Designing a minibinder against adenosylhomocysteinase

This site on adenosylhomocysteinase from Enterobacteriaceae poses a mixed chemical problem. Nonpolar side chains from helices and strands lie beside charged groups and a stretch of backbone available for hydrogen bonding. A binder has to cover the greasy surface while finding partners for the polar groups it takes out of water.

Target sequence: MNNNINLEKEVAWASQNMPRTLRQVAALPDLSQVRLACCMHLDMKMIPLVQGILEKGAQVFLTTCNPTTVQDDVVSWLVARGAEASAWRDMSDADWHQSWEKAIAWGPTHLCEMGADITTLLHQRGEFGNIVAGLEATRFRRQPAGRYSPGLSDF

Starting binder, 64 residues: MFEGLTEEEKKEKLKKYREAEKKIAKLAAAVFEDALSKEGVKVDIEIYPNDNGSYIEINVYEVK

A model of the two together, with the target as the first chain:
């Protein structure tokens, strides 16, 4: 009973706060041939992304790019809807590194990462194997250009 | 893998993987736009196709 109420509040929050995300979810094609390994922050913002991908027939394996940000109830909610996961809050460095190994062994066709932990591991091995499409979802940079100007003193 | 596929079947399957990759990238980018814009920060997002393979890099910049 209480779990259902909490889930409804989280879904309603995403609908109120993530309109661009929901528009892109509505635009997703059939993904039944996709096995997505996802290495990102696992908080409420991931629910519409992962739920939408699962609803289009994809298989999903969840890892985290940062163990200190994992919301375990979000992970459990997504696993209940068919995701696989190796991620929990404050997992040890050893378990965290092993989660990347598990994601690779799971046999993804696509990667979606914040950062490049799994991609870097694949490059170090020289075994890109069965991954036919890679996606690095984000890379944060400070100001892209022009903000340095000759002075750099703007820092 | 592409085992047992003709060259045309392999090409068509790769095309579907590329379309899936692009749609997932747009979805991931939208998550960042929604999260950061709600906090009053404008963002620029750049998507770079990889020259040597199927690879999309999403760069998010704060411009506030």
């Amino acid at each position: 009973m209480n779990n259902n109420i909490n889930l409804e509040k989280e879904v309603a929050w995403a609908s109120q706060n993530m309109p661009r995300t929901l528009r892109q979810v509505a635009a997703l094609p059939d993904l039944s041939q996709v096995r997505l390994a996802c290495c990102m922050h696992l908080d409420m913002k991931m629910i519409p992304l992962v739920q939408g991908i699962l609803e289009k027939g994809a298989q999903v394996f969840l890892t985290t790019c940062n163990p200190t940000t994992v919301q375990d109830d979000v992970v459990s909610w997504l696993v209940a809807r068919g995701a696989e996961a190796s991620a929990w809050r404050d997992m040890s460095d050893a378990d965290w590194h092993q989660s990347w190994e598990k994601a690779i062994a799971w046999g993804p066709t696509h990667l979606c990462e914040m950062g490049a932990d799994i991609t870097t591991l694949l490059h170090q091995r020289g075994e890109f194997g069965n991954i036919v499409a890679g996606l690095e979802a984000t890379r944060f940079r400070r100001q892209p250009a022009g903000r340095y100007s000759p002075g750099l003193s703007d820092f | 893998m592409f085992e047992g596929l003709t060259e045309e079947e392999k090409k068509e399957k790769l095309k579907k993987y590329r379309e899936a990759e692009k749609k997932i990238a747009k979805l991931a980018a939208a998550v960042f736009e929604d999260a950061l814009s709600k906090e009053g920060v404008k963002v620029d997002i750049e998507i770079y196709p990889n020259d040597n393979g199927s690879y999309i890099e999403i760069n998010v910049y704060e411009v506030k």

Nothing here is measured experimentally: all structures and binding effects are computational predictions. The starting binder lays its first helix across the target and runs its second strand beside target G134 to E136. Each trial edits the working design, the best so far, and is compared with it. Edits always refer to the binder, and they come in pairs, so their separate effects can only be inferred.

Trial 1. K23E reverses a charge beside target P29, and L27M replaces a leucine nestled among target T21, Q24, V25, L28, L49 and I53. Predicted affinity decreases, and the edits are dropped. The glutamate still meets P29, while the methionine loses T21. Either the charge reversal or the more flexible side chain could be responsible.

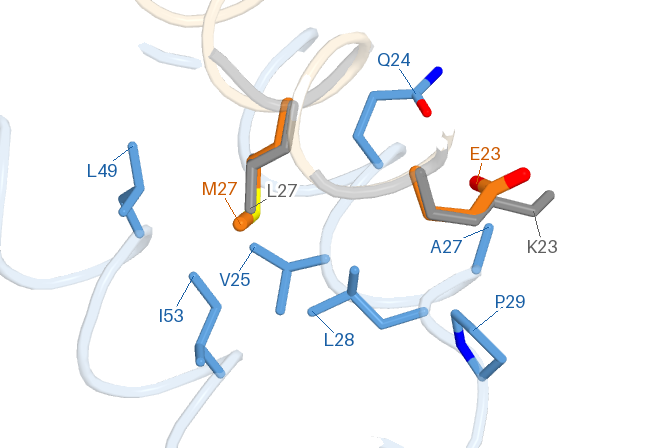
L27M and K23E near target V25, P29, L49 and I53, with old side chains gray, new ones orange and target residues blue. In every panel, a dashed line is a polar contact in that particular model; the text counts only contacts that most of the models share.

Trial 2. A28L enlarges a helix alanine that only grazes target L49 and C112, and Y61E replaces a strand tyrosine lying against target R142. Predicted affinity increases, and both edits enter the working design. The leucine reaches L49, the glutamate stays against R142, and binder F32 gains target F155. Better nonpolar filling and an acid beside an arginine are both plausible contributors.

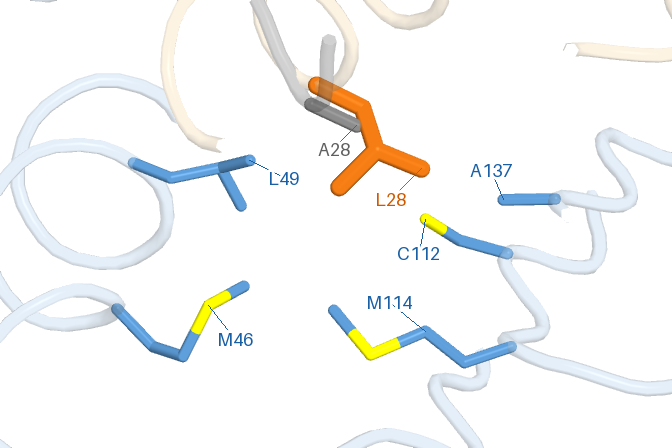
A28L with target M46, L49, C112, M114 and A137.

Trial 3. M1P changes the first residue, which rests on target N130, and P49S changes a first-strand proline with no lasting target contact. The pair increases predicted affinity and is carried forward. The new proline keeps N130 and binder F2 gains target V132, but binder Y55 loses target T138. These contacts do not clearly explain the gain; serine may suit a strand better than proline does.

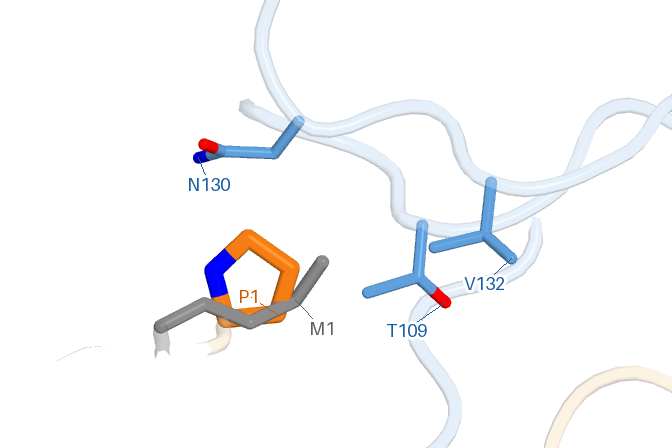
M1P with target T109, N130 and V132.

Trial 4. S54G removes the side chain where the binder backbone hydrogen-bonds to target G134 and E136, and E57L replaces a glutamate against target F140. Predicted affinity decreases, so neither is kept. The binder shifts: the glycine pairs with target V132 and G134, and the leucine meets E136. Glycine's flexibility may let the strand slip out of register.

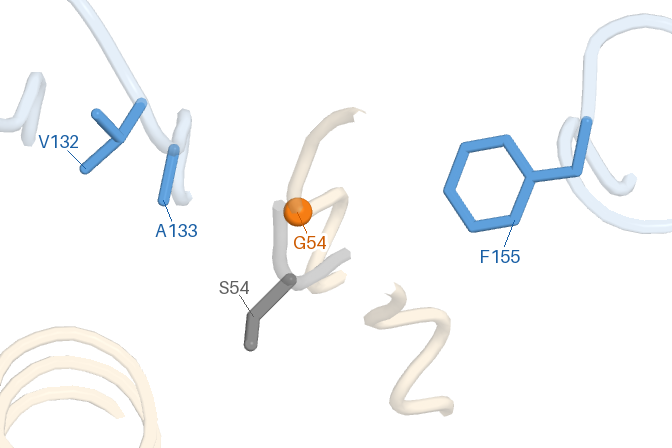
S54G near target V132, A133 and F155, with the old binder overlaid on the new pose.

Trial 5. Y48F removes a hydroxyl from a first-strand residue without steady target contact, alongside S54G in the paired strand. Again predicted affinity decreases, and the working design stands. The phenylalanine only brushes target G134, and the glycine loses the backbone bond to target E136. Two losses sharing S54G suggest that serine helps hold the strand in shape.

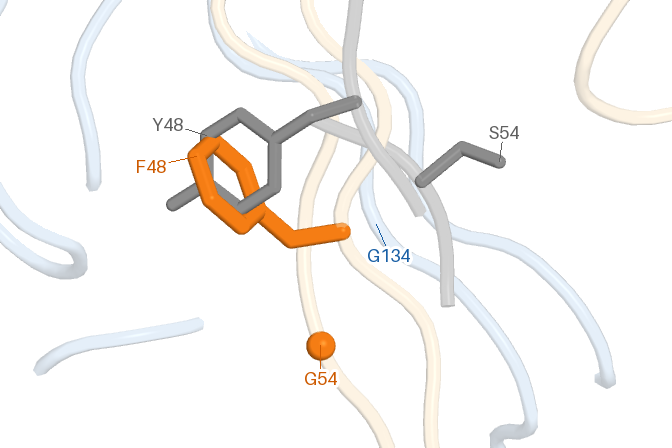
S54G and Y48F near target G134, with the old binder overlaid on the new pose.

Trial 6. E21N neutralizes a helix glutamate lying on target A133 and L135, and K26E reverses a charge that scarcely reaches target Q24. Predicted affinity is about the same, and the edits are not adopted. The asparagine meets target H110 and hydrogen-bonds to the backbone of target G134, while binder N52 loses its own bond to G134. Gains and losses may cancel.

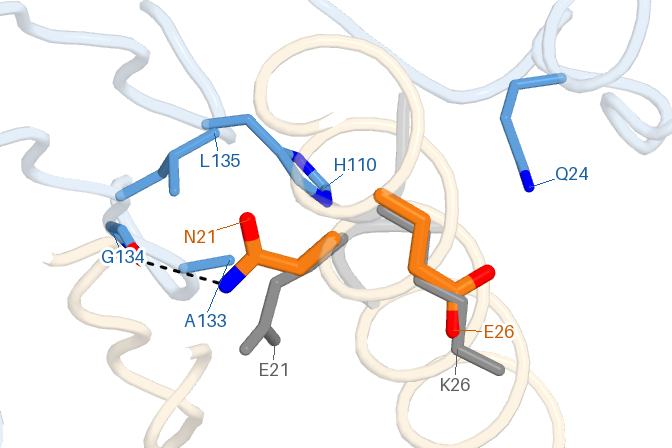
E21N and K26E with target Q24, H110, A133 and G134.

Trial 7. A25D and L28R put charges in the helix, where the alanine skims target L135 and the leucine contacts target L49. Predicted affinity decreases sharply, and both are discarded. In a shifted pose, the arginine reaches target M40, C112 and the E113 backbone, the aspartate finds no steady partner, and binder E21 and I24 leave L135. Stripping water from charges at a nonpolar surface is a likely cost.

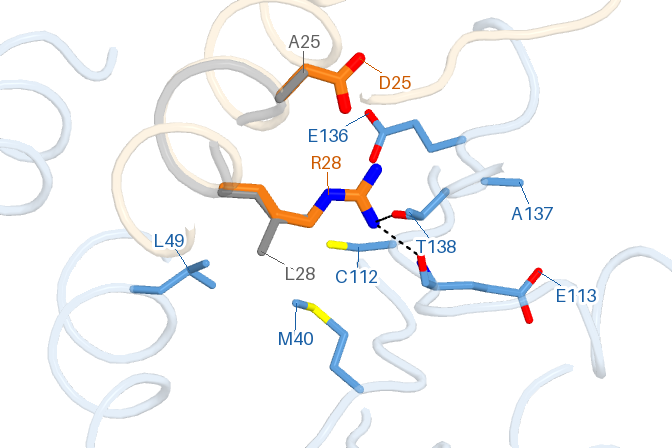
L28R and A25D with target M40, L49, C112 and E113.

Trial 8. L27A trims the leucine that spans the target from T21 to L49 and I53, and N59H replaces a strand asparagine at the fringe of target F140. Predicted affinity holds roughly steady, so the working design stays. The alanine retains only target Q24, while the histidine lies against target F140 and Y148. New aromatic packing may offset the loss, or the leucine may matter less than its contacts suggest.

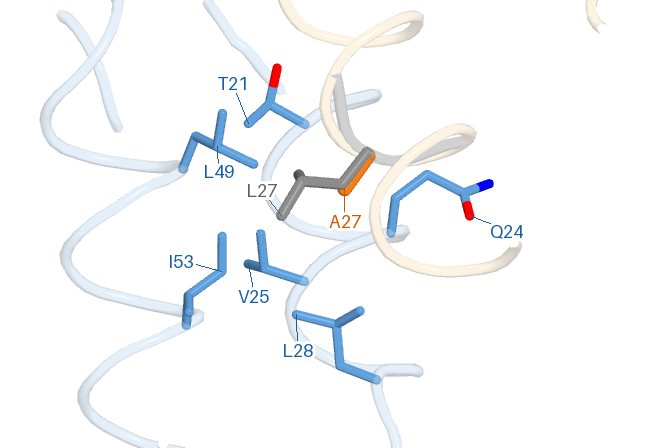
L27A with target T21, Q24, V25, L28, L49 and I53.

Trial 9. A20L enlarges a helix alanine in faint contact with target P29, L31 and V34, and N59Q lengthens the amide near target F140. There is no clear change in predicted affinity, and neither is retained. The leucine settles against those nonpolar neighbors, but binder I24 loses target I53 and binder E21 loses target L135. Packing seems to be redistributed rather than added.

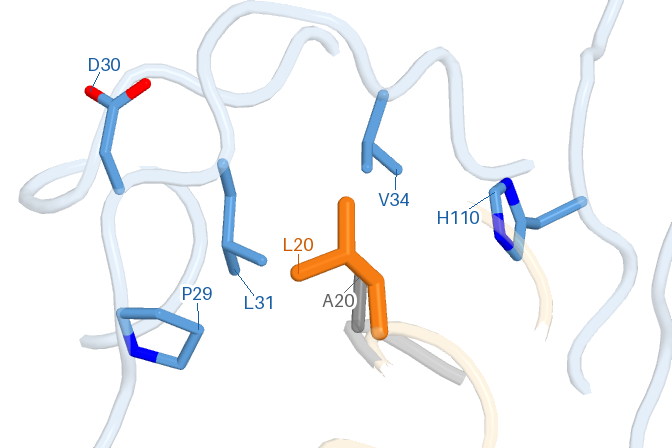
A20L with target P29, L31 and V34.

Trial 10. E21D shortens the acid on target A133 and L135. D34S removes a helix aspartate that forms a salt bridge with target R20 and hydrogen-bonds to the backbone of R20 and target T21. A large decrease in predicted affinity rules the pair out. The binder is repositioned, with its new D21 taking over the R20 and T21 site and S34 bonding to target H110. This suggests that the site strongly favors a carboxylate.

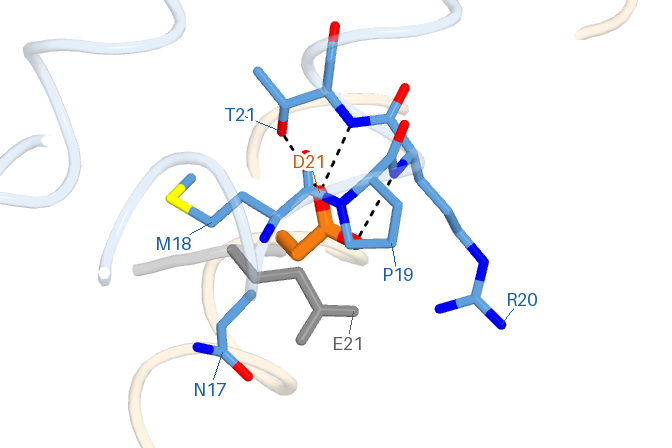
E21D near target M18, R20 and T21, with the old binder overlaid on the new pose.

Trial 11. Y17F takes the hydroxyl from a helix ring lying on target Q33, T109, H110 and V132, and E61L removes an acid that now forms a salt bridge with target R142. Predicted affinity is essentially unchanged, as is the working design. The phenylalanine keeps the tyrosine's contacts and adds target V34, and the leucine still touches R142. Neither hydroxyl nor salt bridge appears essential, though opposing effects could cancel.

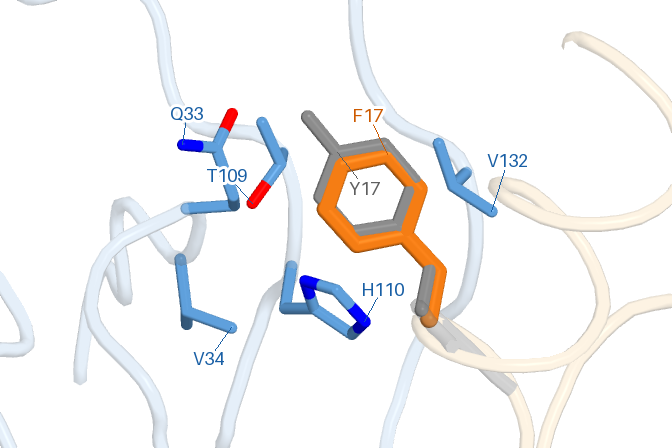
Y17F with target Q33, V34, T109, H110 and V132.

Trial 12. E21W and N59W place tryptophans where glutamate meets target A133 and L135 and asparagine grazes target F140. Predicted affinity decreases greatly, and the edits are dropped. Binder W21 loses L135 but bonds to the target G134 backbone, and W59 covers target F140 and R142. Binder V31, N52 and I56 each lose a contact, so the bulky rings may disturb the wider fit.

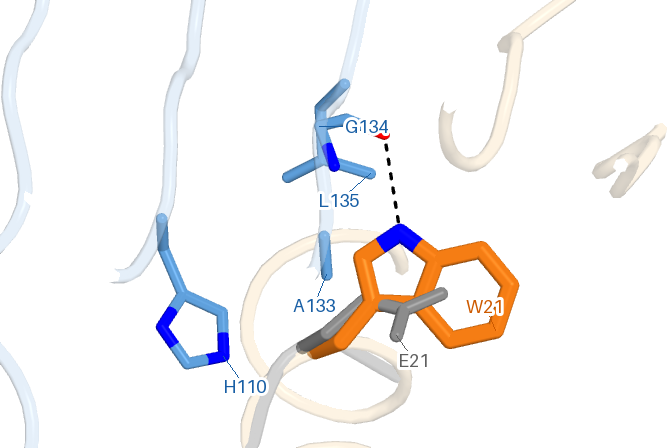
E21W with target H110, A133, G134 and L135.

Trial 13. A25L enlarges the alanine near target L135. V60S replaces a strand valine that touches target R139 and pairs with the backbone of target F140 and R142. Predicted affinity decreases steeply, and neither edit is kept. The variant cannot be placed reliably on the target, so its contacts are unknown. Crowding at the helix or loss of a good strand-forming residue could contribute.

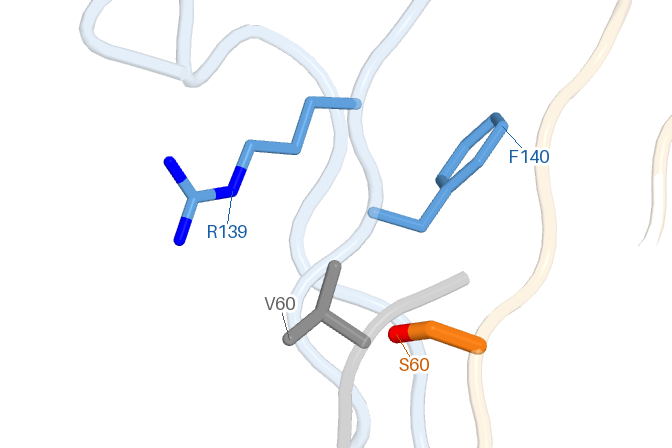
V60S near target R139 and F140, with the variant overlaid on the earlier design's pose.

Trial 14. E21K and K23E swap the helix charges that face target A133 and L135 and target P29, respectively. The swap decreases predicted affinity by a wide margin and is discarded. The lysine keeps only A133, and the glutamate stays on P29. Such modest contact changes do not explain so large a loss; charge placement may matter.

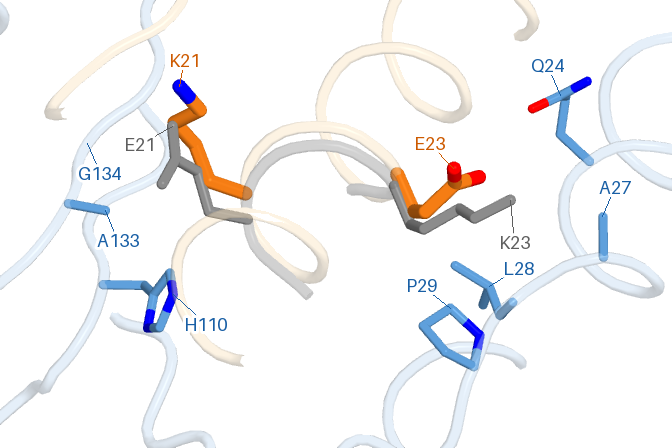
E21K and K23E with target P29, H110 and A133.

Trial 15. A25H replaces the alanine skimming target L135, and Y55H replaces a strand tyrosine resting on target E136. Predicted affinity decreases, leaving the working design in place. Binder H25 now contacts L135 and H55 hydrogen-bonds to E136, but binder V31 loses target K45 and binder N52 loses its backbone bond. The local gains may come at the expense of overall seating.

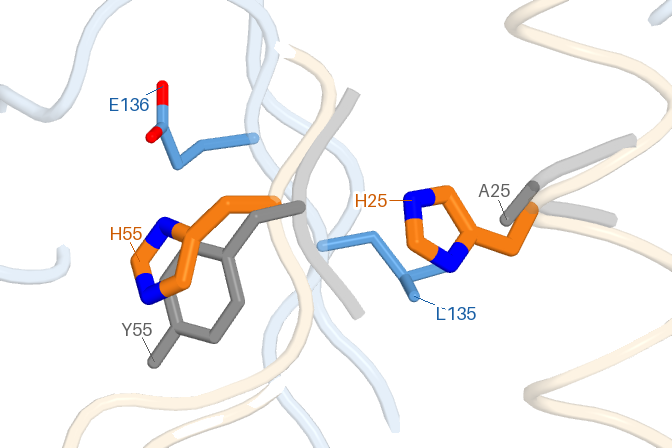
Y55H and A25H with target L135 and E136.

Trial 16. E21I and Y55F remove polar groups from the residues on target A133 and L135 and on target E136. With this pair predicted affinity decreases, and it is set aside. The isoleucine adds target H110 and G134, while the phenylalanine moves to G134 and binder S54 trades its E136 bond for one to target V132. The extra nonpolar contact apparently does not repay the other changes.

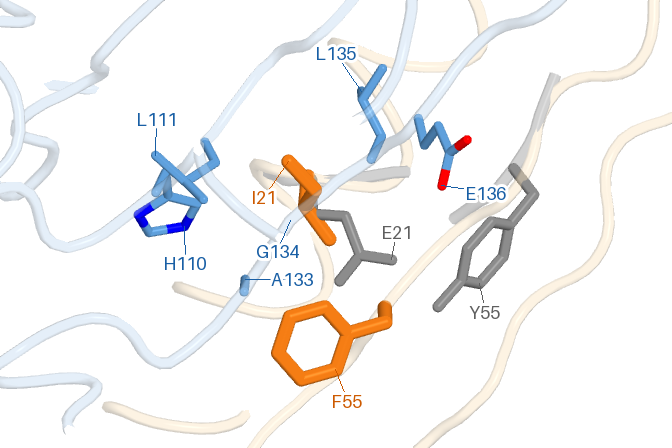
E21I and Y55F with target H110, A133, G134, L135 and E136.

Trial 17. G53E adds an acid at a strand glycine that lightly touches target A133 and G134, and N59Q extends the asparagine near target F140. Predicted affinity decreases, and both are dropped. The glutamate lies on G134, close to the negative charge of target E136, while the glutamine remains peripheral. Since N59Q is tolerated in trial 9, repulsion is the likelier cause.

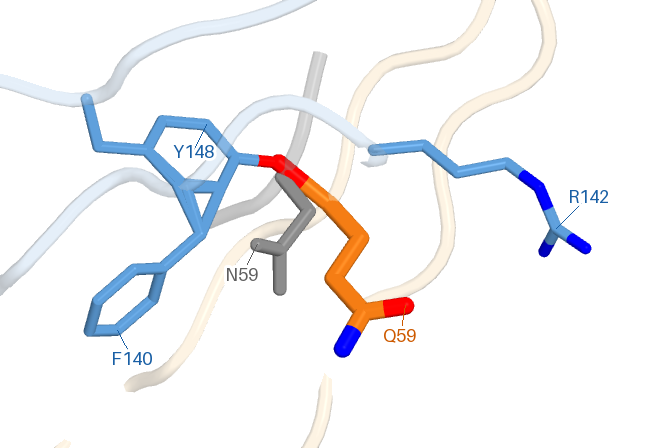
N59Q with target F140, R142 and Y148.

Trial 18. E21S shrinks the glutamate on target A133 and L135, and E57Y replaces the one on target F140. Predicted affinity stays about level, so the edits are not taken up. The binder shifts, with the serine bonding to target H110 and the tyrosine reaching target E136, Y148 and the S149 backbone. These contacts may compensate for altered strand pairing.

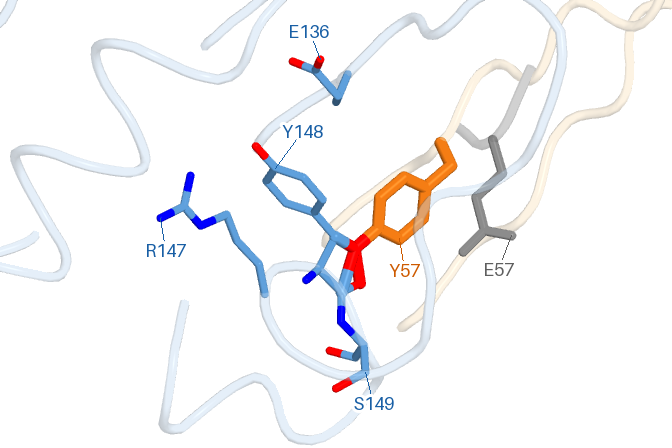
E57Y near target E136, Y148 and S149, with the old binder overlaid on the new pose.

Trial 19. K13I replaces a helix lysine that just reaches target Q33, and V60F enlarges the valine on target R139. Predicted affinity decreases, and neither is kept. The isoleucine has no lasting contact, whereas the phenylalanine preserves the backbone bonds and spreads over target R139 to R141. The contacts leave this loss unexplained.

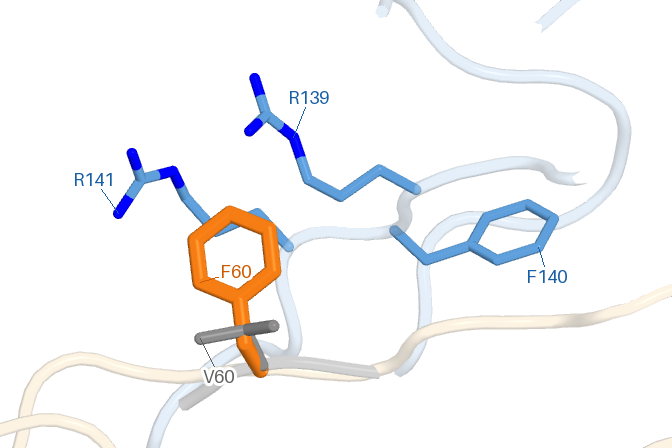
V60F with target R139, F140 and R141.

The best design overall is the one from trial 3, carrying M1P, A28L, P49S and Y61E. Its predicted affinity is far higher than that of the start, and its interface is modelled with confidence.

Final sequence: PFEGLTEEEKKEKLKKYREAEKKIAKLLAAVFEDALSKEGVKVDIEIYSNDNGSYIEINVEEVK

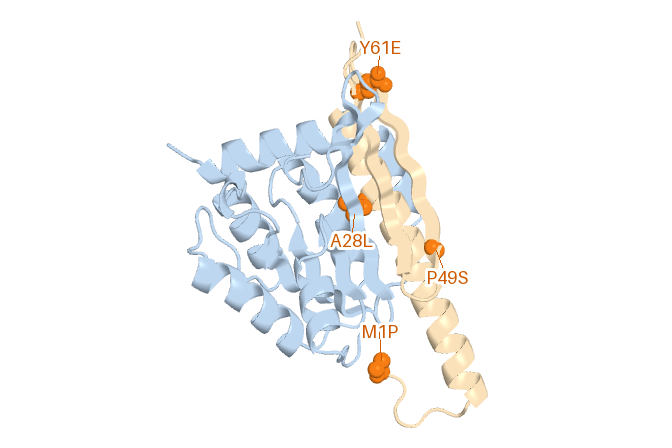
The final complex, with the target pale blue, the binder pale orange and side chains that differ from the start as orange spheres.

The predictions favor a helix with a nonpolar face. Binder I24, L27, L28, V31 and F32 cover a surface that includes target L49, I53, M114 and L135, and tyrosine or phenylalanine at binder position 17 lies against target H110. Further along, binder D34 supplies a carboxylate to target R20 and T21. The other half of the interface is a strand, in which binder S54, I56, I58 and V60 pair with the target backbone from G134 to R142. Serine at 54, tyrosine at 55 and valine at 60 are favored over the replacements tried, and glutamate or leucine serves at 61.

Because the edits are paired, the warnings are inferences. The predictions disfavor anything tried that is larger than alanine at binder position 25, arginine at 28, an acid at 23 or 53, glycine at 54, and loss of the aspartate at 34. Binder position 21 accepts glutamate, asparagine or serine, while variants with aspartate, lysine, isoleucine or tryptophan there fare worse. Above all, the predictions favor side chains that let the helix, its carboxylate and the strand sit on the target together.